# Redesigning a minibinder against UPF0102 protein KC503_33610

An isoleucine juts from a strand near the C-terminus of UPF0102 protein KC503_33610, from Myxococcia, offering a patch of hydrocarbon beside a neighboring loop. An 85-residue minibinder is modelled against this site, and a script chooses the swaps. All structures and binding outcomes here come from computation, and none from measurement.

Target sequence: MPADGPSTHERGRRGEQIAVDLLRQSGYRIVERNYRWAGGEIDIIAAEGDTLCFVEVRTRQDDERGDPLETVSAHKQRQIVRAARLYLADHDVGDSYVRFDVVGIVYEPEPRAVLIRGAFDAPSNW

Starting binder: MKVVAVARLSSARAERVSPEELEREREAFLRSARELGGEVVENEPDRIVLEFPSDNLFEVARRFVELARKTAFSPLILEIDPLRR

Backbone model:
Amino acid sequence: MPADGPSTHERGRRGEQIAVDLLRQSGYRIVERNYRWAGGEIDIIAAEGDTLCFVEVRTRQDDERGDPLETVSAHKQRQIVRAARLYLADHDVGDSYVRFDVVGIVYEPEPRAVLIRGAFDAPSNW
Amino acid sequence: MKVVAVARLSSARAERVSPEELEREREAFLRSARELGGEVVENEPDRIVLEFPSDNLFEVARRFVELARKTAFSPLILEIDPLRR
């Protein structure tokens, strides 16, 4: 570990890897990580059966200062949905269902990851 | 709306404690979950499934993290999945 302790960037990478491990243990197949587009970003894109899941990873110590198990704000939901729409426009996903999931990671006293399937819905007109 | 919560037992923990101690930890966890309104719908050695009469996924998740922190039944990985119509 660095002499100054892990940076915010390094903690974000560690949190994302914990989320990937949990998703795999839960039967997901990782499709892509860190998808970035002009209109937003998706932390993890994964498949669970016939469902394509857009997964937001949250930690207590993110720069956003959010509780990782707090309800996702409407603003954040719109950002995630925008990025998902762009992904779907650029990729042929066939007849896959679409879902938005959250993995919240709490580091104290030790890392715990919580997978929340269907954390929010896309708007009806998306 | 009901929230379905899946709790899993750490295999590392299971290897380090006696079966009797593990069973006491399971019972304590289940008691606390029922006090929160949970109904046990599956109780297997490595997997517990509960239902909560709630429409607040994040509140259930927060409560389960608190339970794991406050009981000797740890580490426990929680998976929260909503019942959908």

The binder's third helix lies across the target's Leu69 and Ile116, while its fourth strand pairs with the target strand carrying Leu115 and Arg117. Swaps are always in the binder, and each trial is compared with the working design, the best so far.

## Trial 1: L57Y + F58Y + I80V

Q: Leu57 packs on target Ile116, Phe58 nestles among target Leu69, Glu70, Thr71, Val102, Ile116 and Ala119, and Ile80 pairs backbones with target Leu115. How do two tyrosines and a valine fare?

A: Computed binding falls sharply, and no reliable pose emerges. The tyrosines may bring unwelcome bulk and hydroxyls to a largely nonpolar patch.

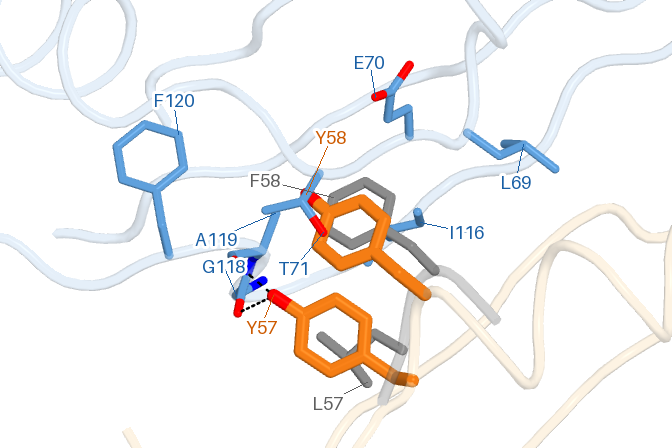
F58Y and L57Y near target Leu69 and Ile116, with old side chains gray, new ones orange and target residues blue. The close-ups each come from a single predicted structure, whose polar contacts are dashed; the text counts only contacts that most of the models share.

## Trial 2: I80V

Q: Ile80 hydrogen-bonds through its backbone to target Leu115. What does valine do alone?

A: The swap is predicted to be neutral and is not kept. Val80 only grazes target Arg117. Both side chains are beta-branched and suit strands, so suspicion for trial 1 falls on the tyrosines.

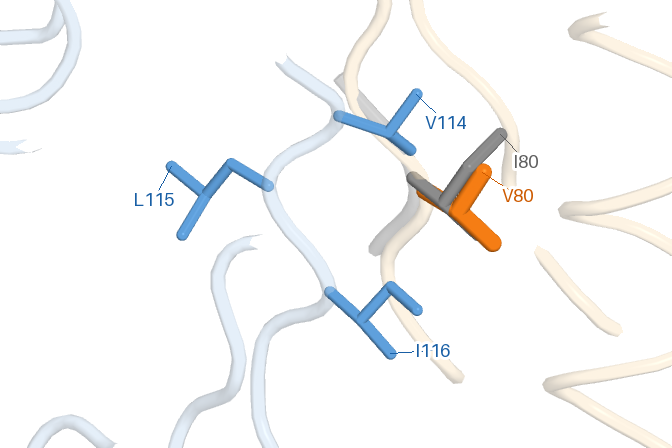
I80V beside target Val114, Leu115 and Ile116.

## Trial 3: R62F + A68N + D81K

Q: Arg62 packs on target Leu69 and hydrogen-bonds to its backbone, Ala68 brushes target Arg112, and Asp81 rests on target Arg117. What follows from changing them together?

A: The variant ranks far worse, with no dependable placement. Phenylalanine cannot donate that hydrogen bond, and lysine would bring positive charge toward Arg117; either could contribute.

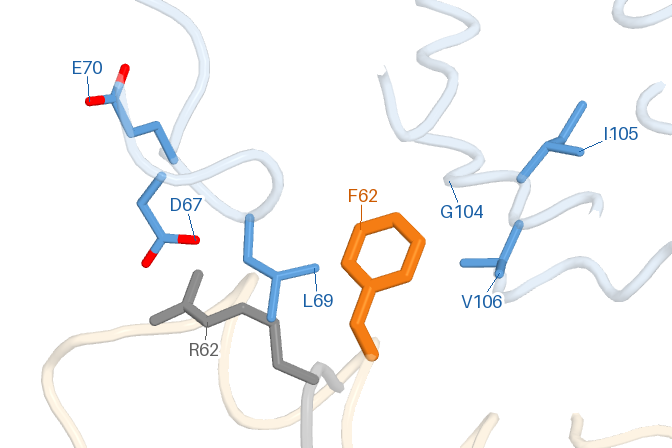
R62F near target Asp67, Leu69 and Glu70.

## Trial 4: F58K

Q: Phe58 occupies the pocket between the target's Leu69 loop and Ile116. How does lysine compare?

A: It is predicted to be strongly deleterious, and the model cannot settle on a complex. Burying a charge in place of an aromatic ring is probably costly.

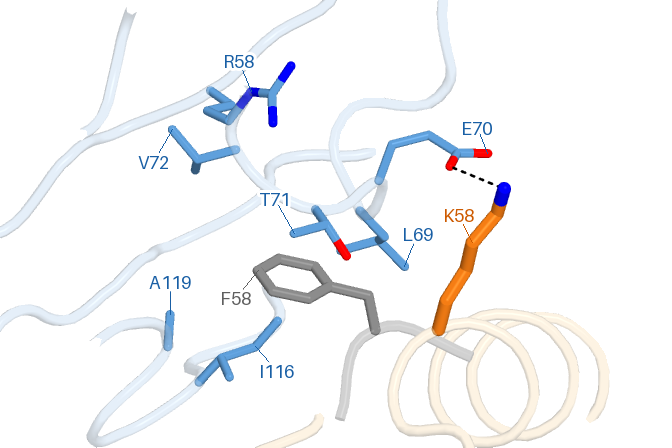
F58K among target Leu69, Thr71 and Ile116.

## Trial 5: F58L + D81N

Q: Phe58 fills that pocket, and Asp81 leans on target Arg117. What about leucine and asparagine?

A: This is a much poorer predicted binder, lacking a trustworthy pose. Leucine is smaller and asparagine uncharged, but their effects cannot be separated here.

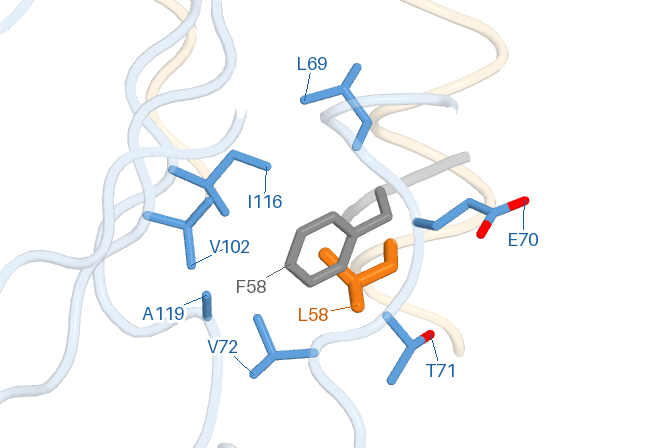
F58L among target Leu69, Val102 and Ile116.

## Trial 6: L76S + D81E

Q: Leu76, on the fourth strand, has no steady partner, while Asp81 packs on target Arg117. What do serine and glutamate bring?

A: Computed binding rises substantially, and both swaps enter the working design. Glu81 forms a salt bridge with Arg117, plausibly helped by its longer reach, while Ser76 skims target Ala113. The binder's Leu57 and Glu79 also gain packing on target Ala119 and Leu115, respectively. Neither swap can claim sole credit.

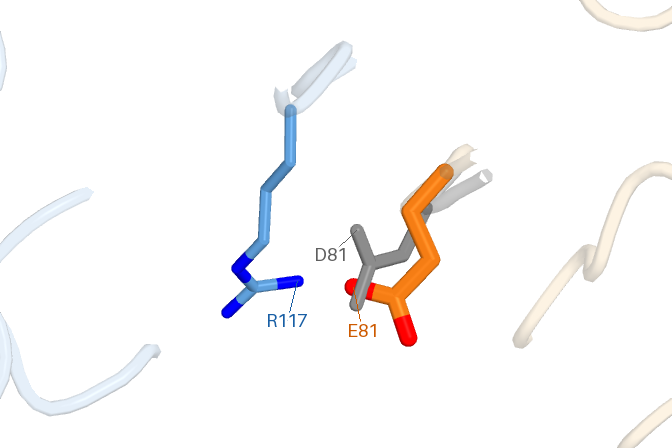
D81E beside target Arg117.

## Trial 7: F58M

Q: Phe58 reaches from the target's Leu69 loop to Val102 and Ala119. How does flexible methionine compare?

A: It ranks far worse. Met58 keeps the target's loop contacts and Ile116 but misses Val102 and Ala119, suggesting that the pocket needs the ring's shape as well as its hydrophobicity.

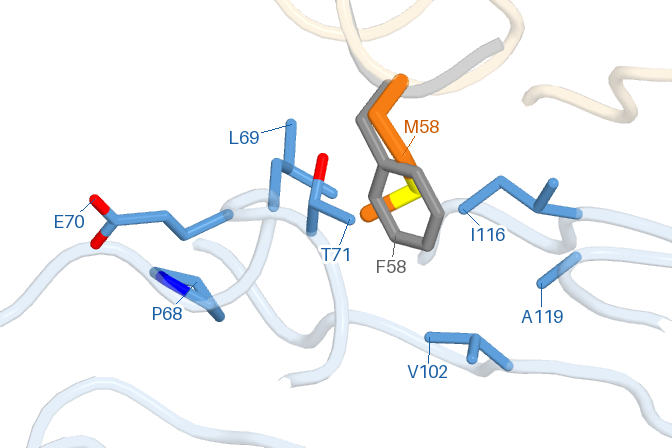
F58M among target Leu69, Val102, Ile116 and Ala119.

## Trial 8: V4S + S54N + L78E

Q: Val4 and Ser54 have no steady target contacts; Leu78 packs on target Val114 and pairs backbones with target Leu115. What happens with these polar replacements?

A: Computed binding drops steeply. Glu78 retains the same contacts and the others gain none, so contacts alone offer no explanation. A charge against Val114 may be unfavorable, or Ser4 may weaken the binder's fold.

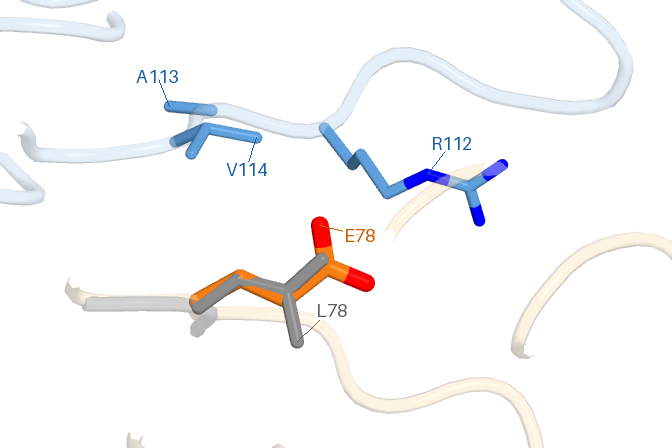
L78E beside target Arg112, Ala113 and Val114.

## Trial 9: L57D + I80S + R84Q

Q: Leu57 and Ile80 both now pack on target Ile116, and Arg84 just reaches target Gly118. How does this trio fare?

A: The combination is predicted to be highly deleterious, leaving no credible pose. Aspartate and serine would strip hydrophobic cover from Ile116, a possible cause.

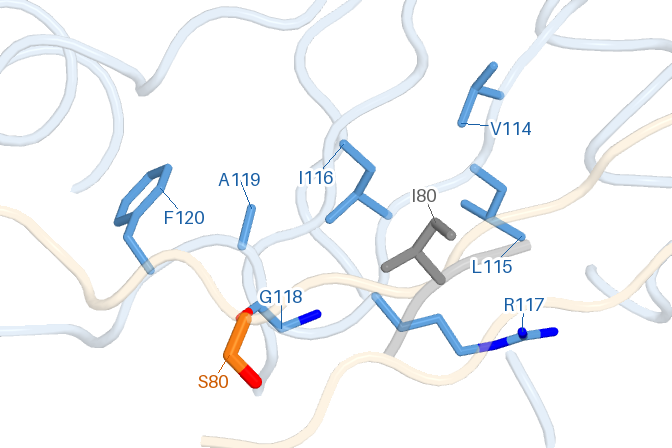
I80S laid onto the earlier design's pose, near target Leu115, Ile116 and Arg117.

## Trial 10: L57K + E81S

Q: Leu57 touches target Ile116 and Ala119, and Glu81 salt-bridges to target Arg117. What do lysine and serine do?

A: Computed binding goes down. Lys57 still packs on Ile116 and hydrogen-bonds to target Gly118's backbone, while Ser81 hydrogen-bonds to Arg117. These bonds may not repay the lost salt bridge and Ala119 contact.

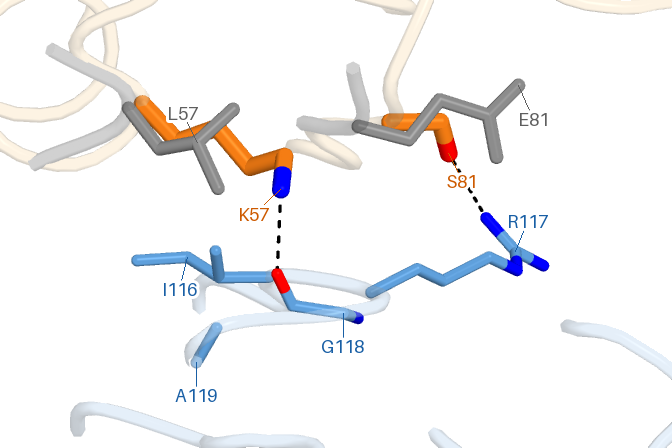
L57K and E81S near target Ile116, Arg117 and Gly118.

## Trial 11: R62P

Q: Arg62 extends from the third helix to the backbone of target Leu69. What is proline's effect?

A: The design ranks far worse and finds no convincing pose. Proline cannot make that hydrogen bond and may also distort the helix.

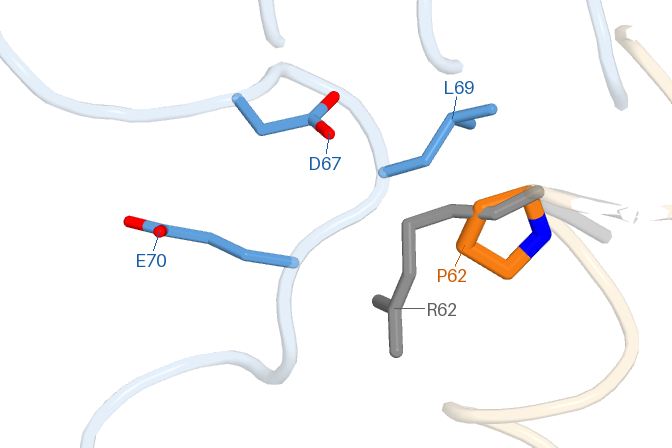
R62P laid onto the earlier design's pose, near target Asp67, Leu69 and Glu70.

## Trial 12: V4L + N43S + A72G

Q: Val4 and Asn43, in strands, and Ala72, in a loop, make no steady target contact. Does changing them matter?

A: The result is a better predicted binder and becomes the working design. The new residues gain no steady contacts, while Val65 leaves target Leu69 and Ser74 loses its hydrogen bond to target Arg112. Contacts do not explain the gain; an adjustment within the binder might.

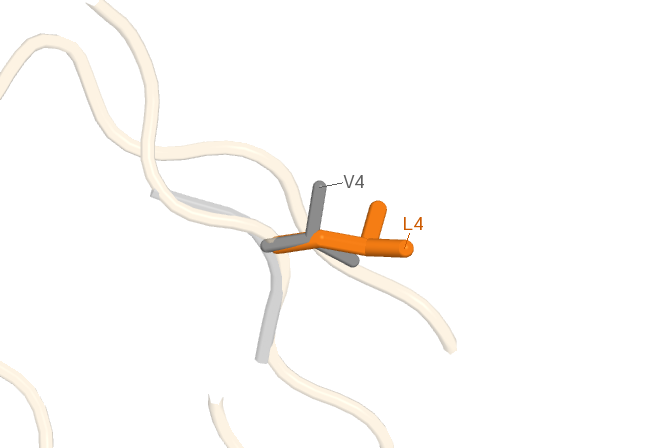
V4L, with no target residue close enough to draw.

## Trial 13: S76L + E81D

Q: Ser76 now rests on target Glu110, and Glu81 salt-bridges to target Arg117. What if both revert?

A: The reversal ranks worse, consistent with trial 6. Leu76 pairs backbones with target Ala113, and Asp81 manages the salt bridge too. The bridge's presence alone therefore cannot explain the preference; its geometry or position 76 may matter.

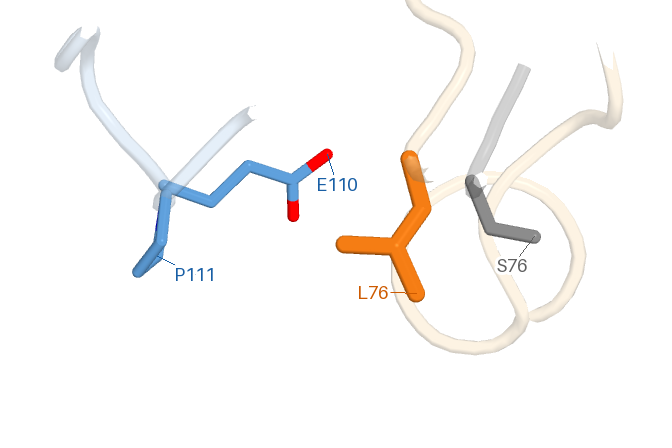
S76L beside target Glu110 and Pro111.

## Trial 14: F58L + S74E

Q: Phe58 sits in its pocket, while Ser74 lightly touches target Glu110. How do leucine and glutamate combine?

A: The pair is predicted to be deleterious. Glu74 salt-bridges to target Arg112 and the strands gain backbone bonds, but Leu58 loses target Glu70, Val102 and Ala119. An underfilled pocket may outweigh those additions, and the binder's Arg69 also nears like-charged Arg112.

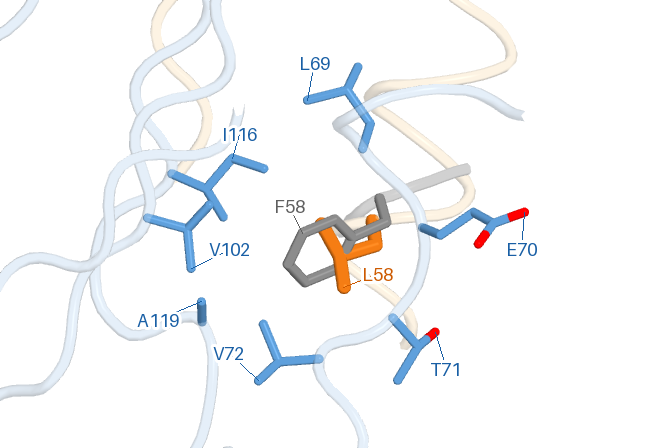
F58L among target Leu69, Thr71, Val102 and Ile116.

## Trial 15: R47E + L78E + I80L

Q: Arg47 has no steady partner, while Leu78 and Ile80 pair with the target strand and pack on its Val114 and Ile116. What do these swaps yield?

A: They give a far poorer predicted binder that the model cannot place reliably. L78E also appeared in trial 8, making it a suspect, though it is never tested alone.

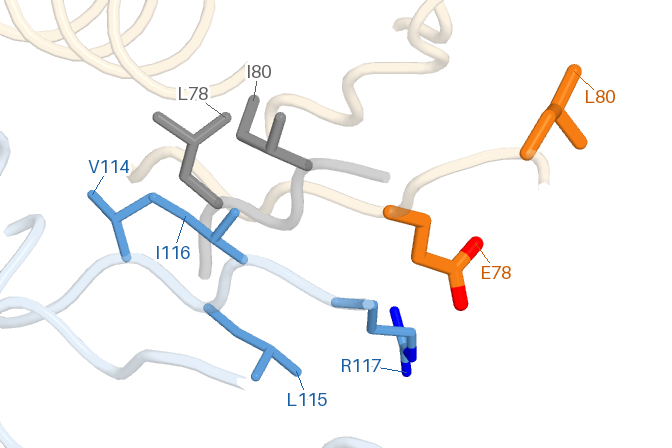
L78E and I80L laid onto the earlier design's pose, beside target Val114 through Arg117.

## Trial 16: R13Q + P75A + I77M

Q: Arg13 and Pro75 brush target Glu110, Pro75 also skims target Pro111, and Ile77 packs on target Leu22 and Gln25. How does the ranking respond?

A: It stays about level, and the swaps are set aside. Met77 keeps the same partners, Ala75 grazes target Arg112, and Gln13 has no steady contact. These edge positions seem tolerant.

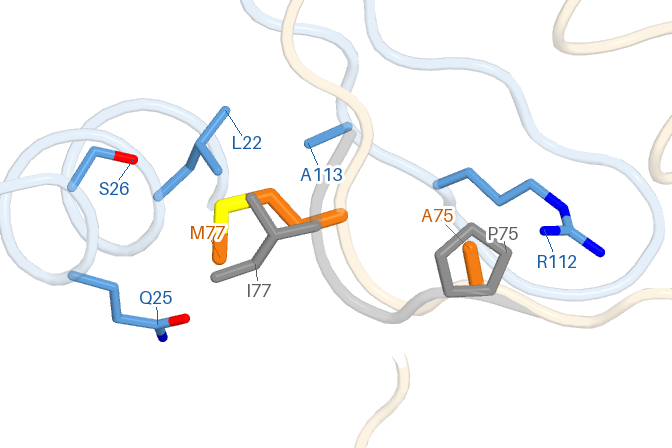
I77M and P75A near target Leu22, Gln25 and Arg112.

## Trial 17: P75V

Q: Pro75, just before the fourth strand, makes only glancing contact with target Glu110 and Pro111. What does valine change?

A: Computed binding goes up, and the swap is carried forward. Val75 and the binder's Val65 now pack on Pro111, and the binder's Arg69 hydrogen-bonds to target Pro109's backbone. Since alanine brought no gain in trial 16, albeit with other swaps, valine's branched hydrocarbon probably matters more than simply removing proline.

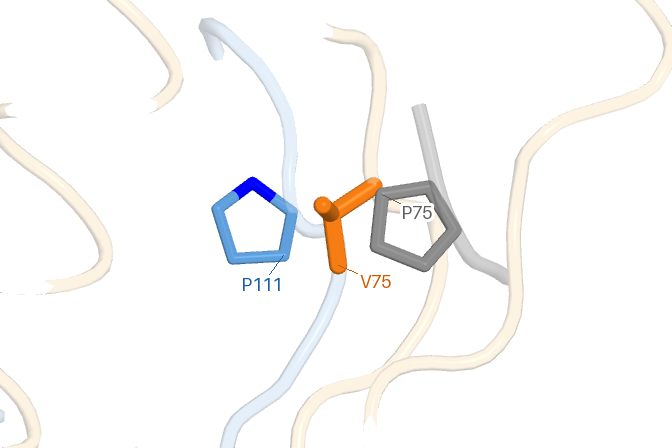
P75V beside target Pro111.

## Trial 18: F58L + R69F

Q: Phe58 fills the pocket, and the binder's Arg69 hydrogen-bonds to the backbone of target Pro109 and Glu110. What if the ring moves to position 69, with leucine at 58?

A: The variant ranks far worse. Phe69 packs on target Val106 and Arg112, but Leu58 only brushes target Ile116 and Ala119, and Arg62 loses its bond to target Leu69. The helix appears to loosen its hold, though either swap could contribute.

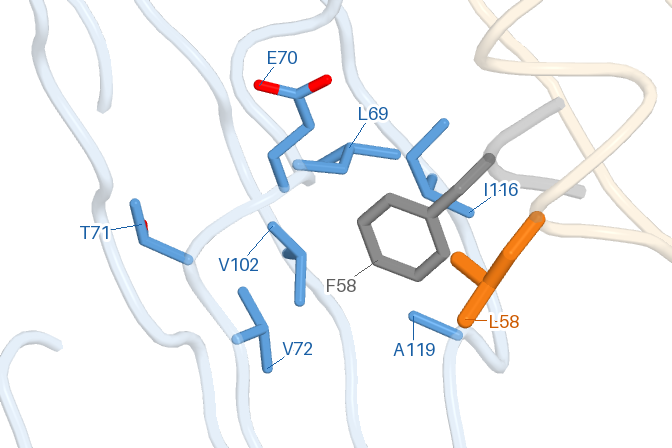
F58L with target Leu69, Ile116 and Ala119.

## Trial 19: R62K + I80Y

Q: Arg62 bonds to target Leu69's backbone, and Ile80 packs on target Ile116 within the paired strands. How do lysine and tyrosine fare?

A: Computed binding plunges, and the pose becomes uncertain. Lysine keeps the charge but may miss arginine's bonding geometry, while tyrosine may crowd the strands.

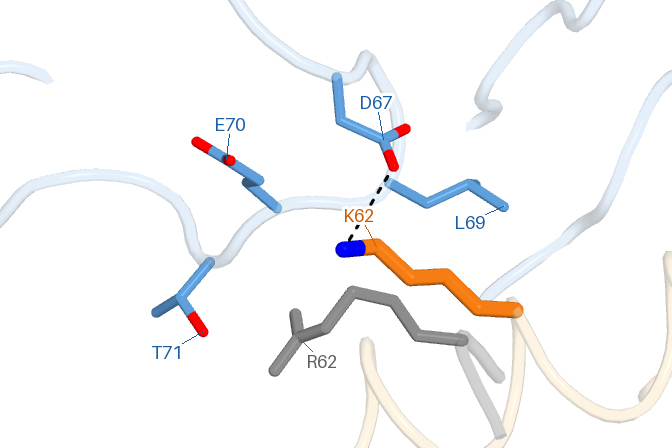
R62K near target Asp67, Leu69 and Glu70.

## The final design

The best design comes from trial 17 and carries V4L + N43S + A72G + P75V + L76S + D81E. It ranks far better than the start, with a confidently predicted interface.

Final binder: MKVLAVARLSSARAERVSPEELEREREAFLRSARELGGEVVESEPDRIVLEFPSDNLFEVARRFVELARKTGFSVSILEIEPLRR

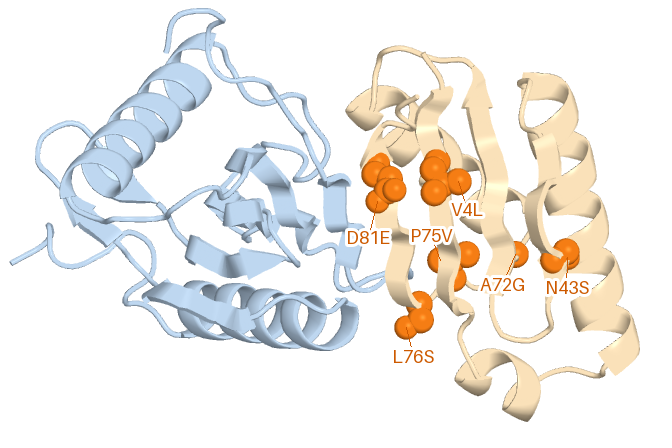
The final complex, with the target pale blue, the binder pale orange and side chains that differ from the start as orange spheres.

## What this target wants

The predictions favor phenylalanine at binder position 58, filling the pocket around target Leu69, Val102 and Ile116. Every variant replacing it ranks worse, including lysine and methionine alone. They also favor Leu57 against target Ile116 and Arg62 bonding to target Leu69's backbone.

Along the paired strands, they favor hydrophobic Leu78 against target Val114, isoleucine or valine at 80, and Glu81 facing target Arg117, in company with Ser76. The binder's Glu79, never varied, also salt-bridges to Arg117. At the target's Pro109 to Pro111 loop, they favor Val75 for packing, with the binder's Arg69 supplying backbone-directed hydrogen bonds.

The modelled results argue against charges at 57, 58 or 78, proline at 62, a bulky ring at 80 and loss of the acid at 81, although most of that evidence comes from combined swaps.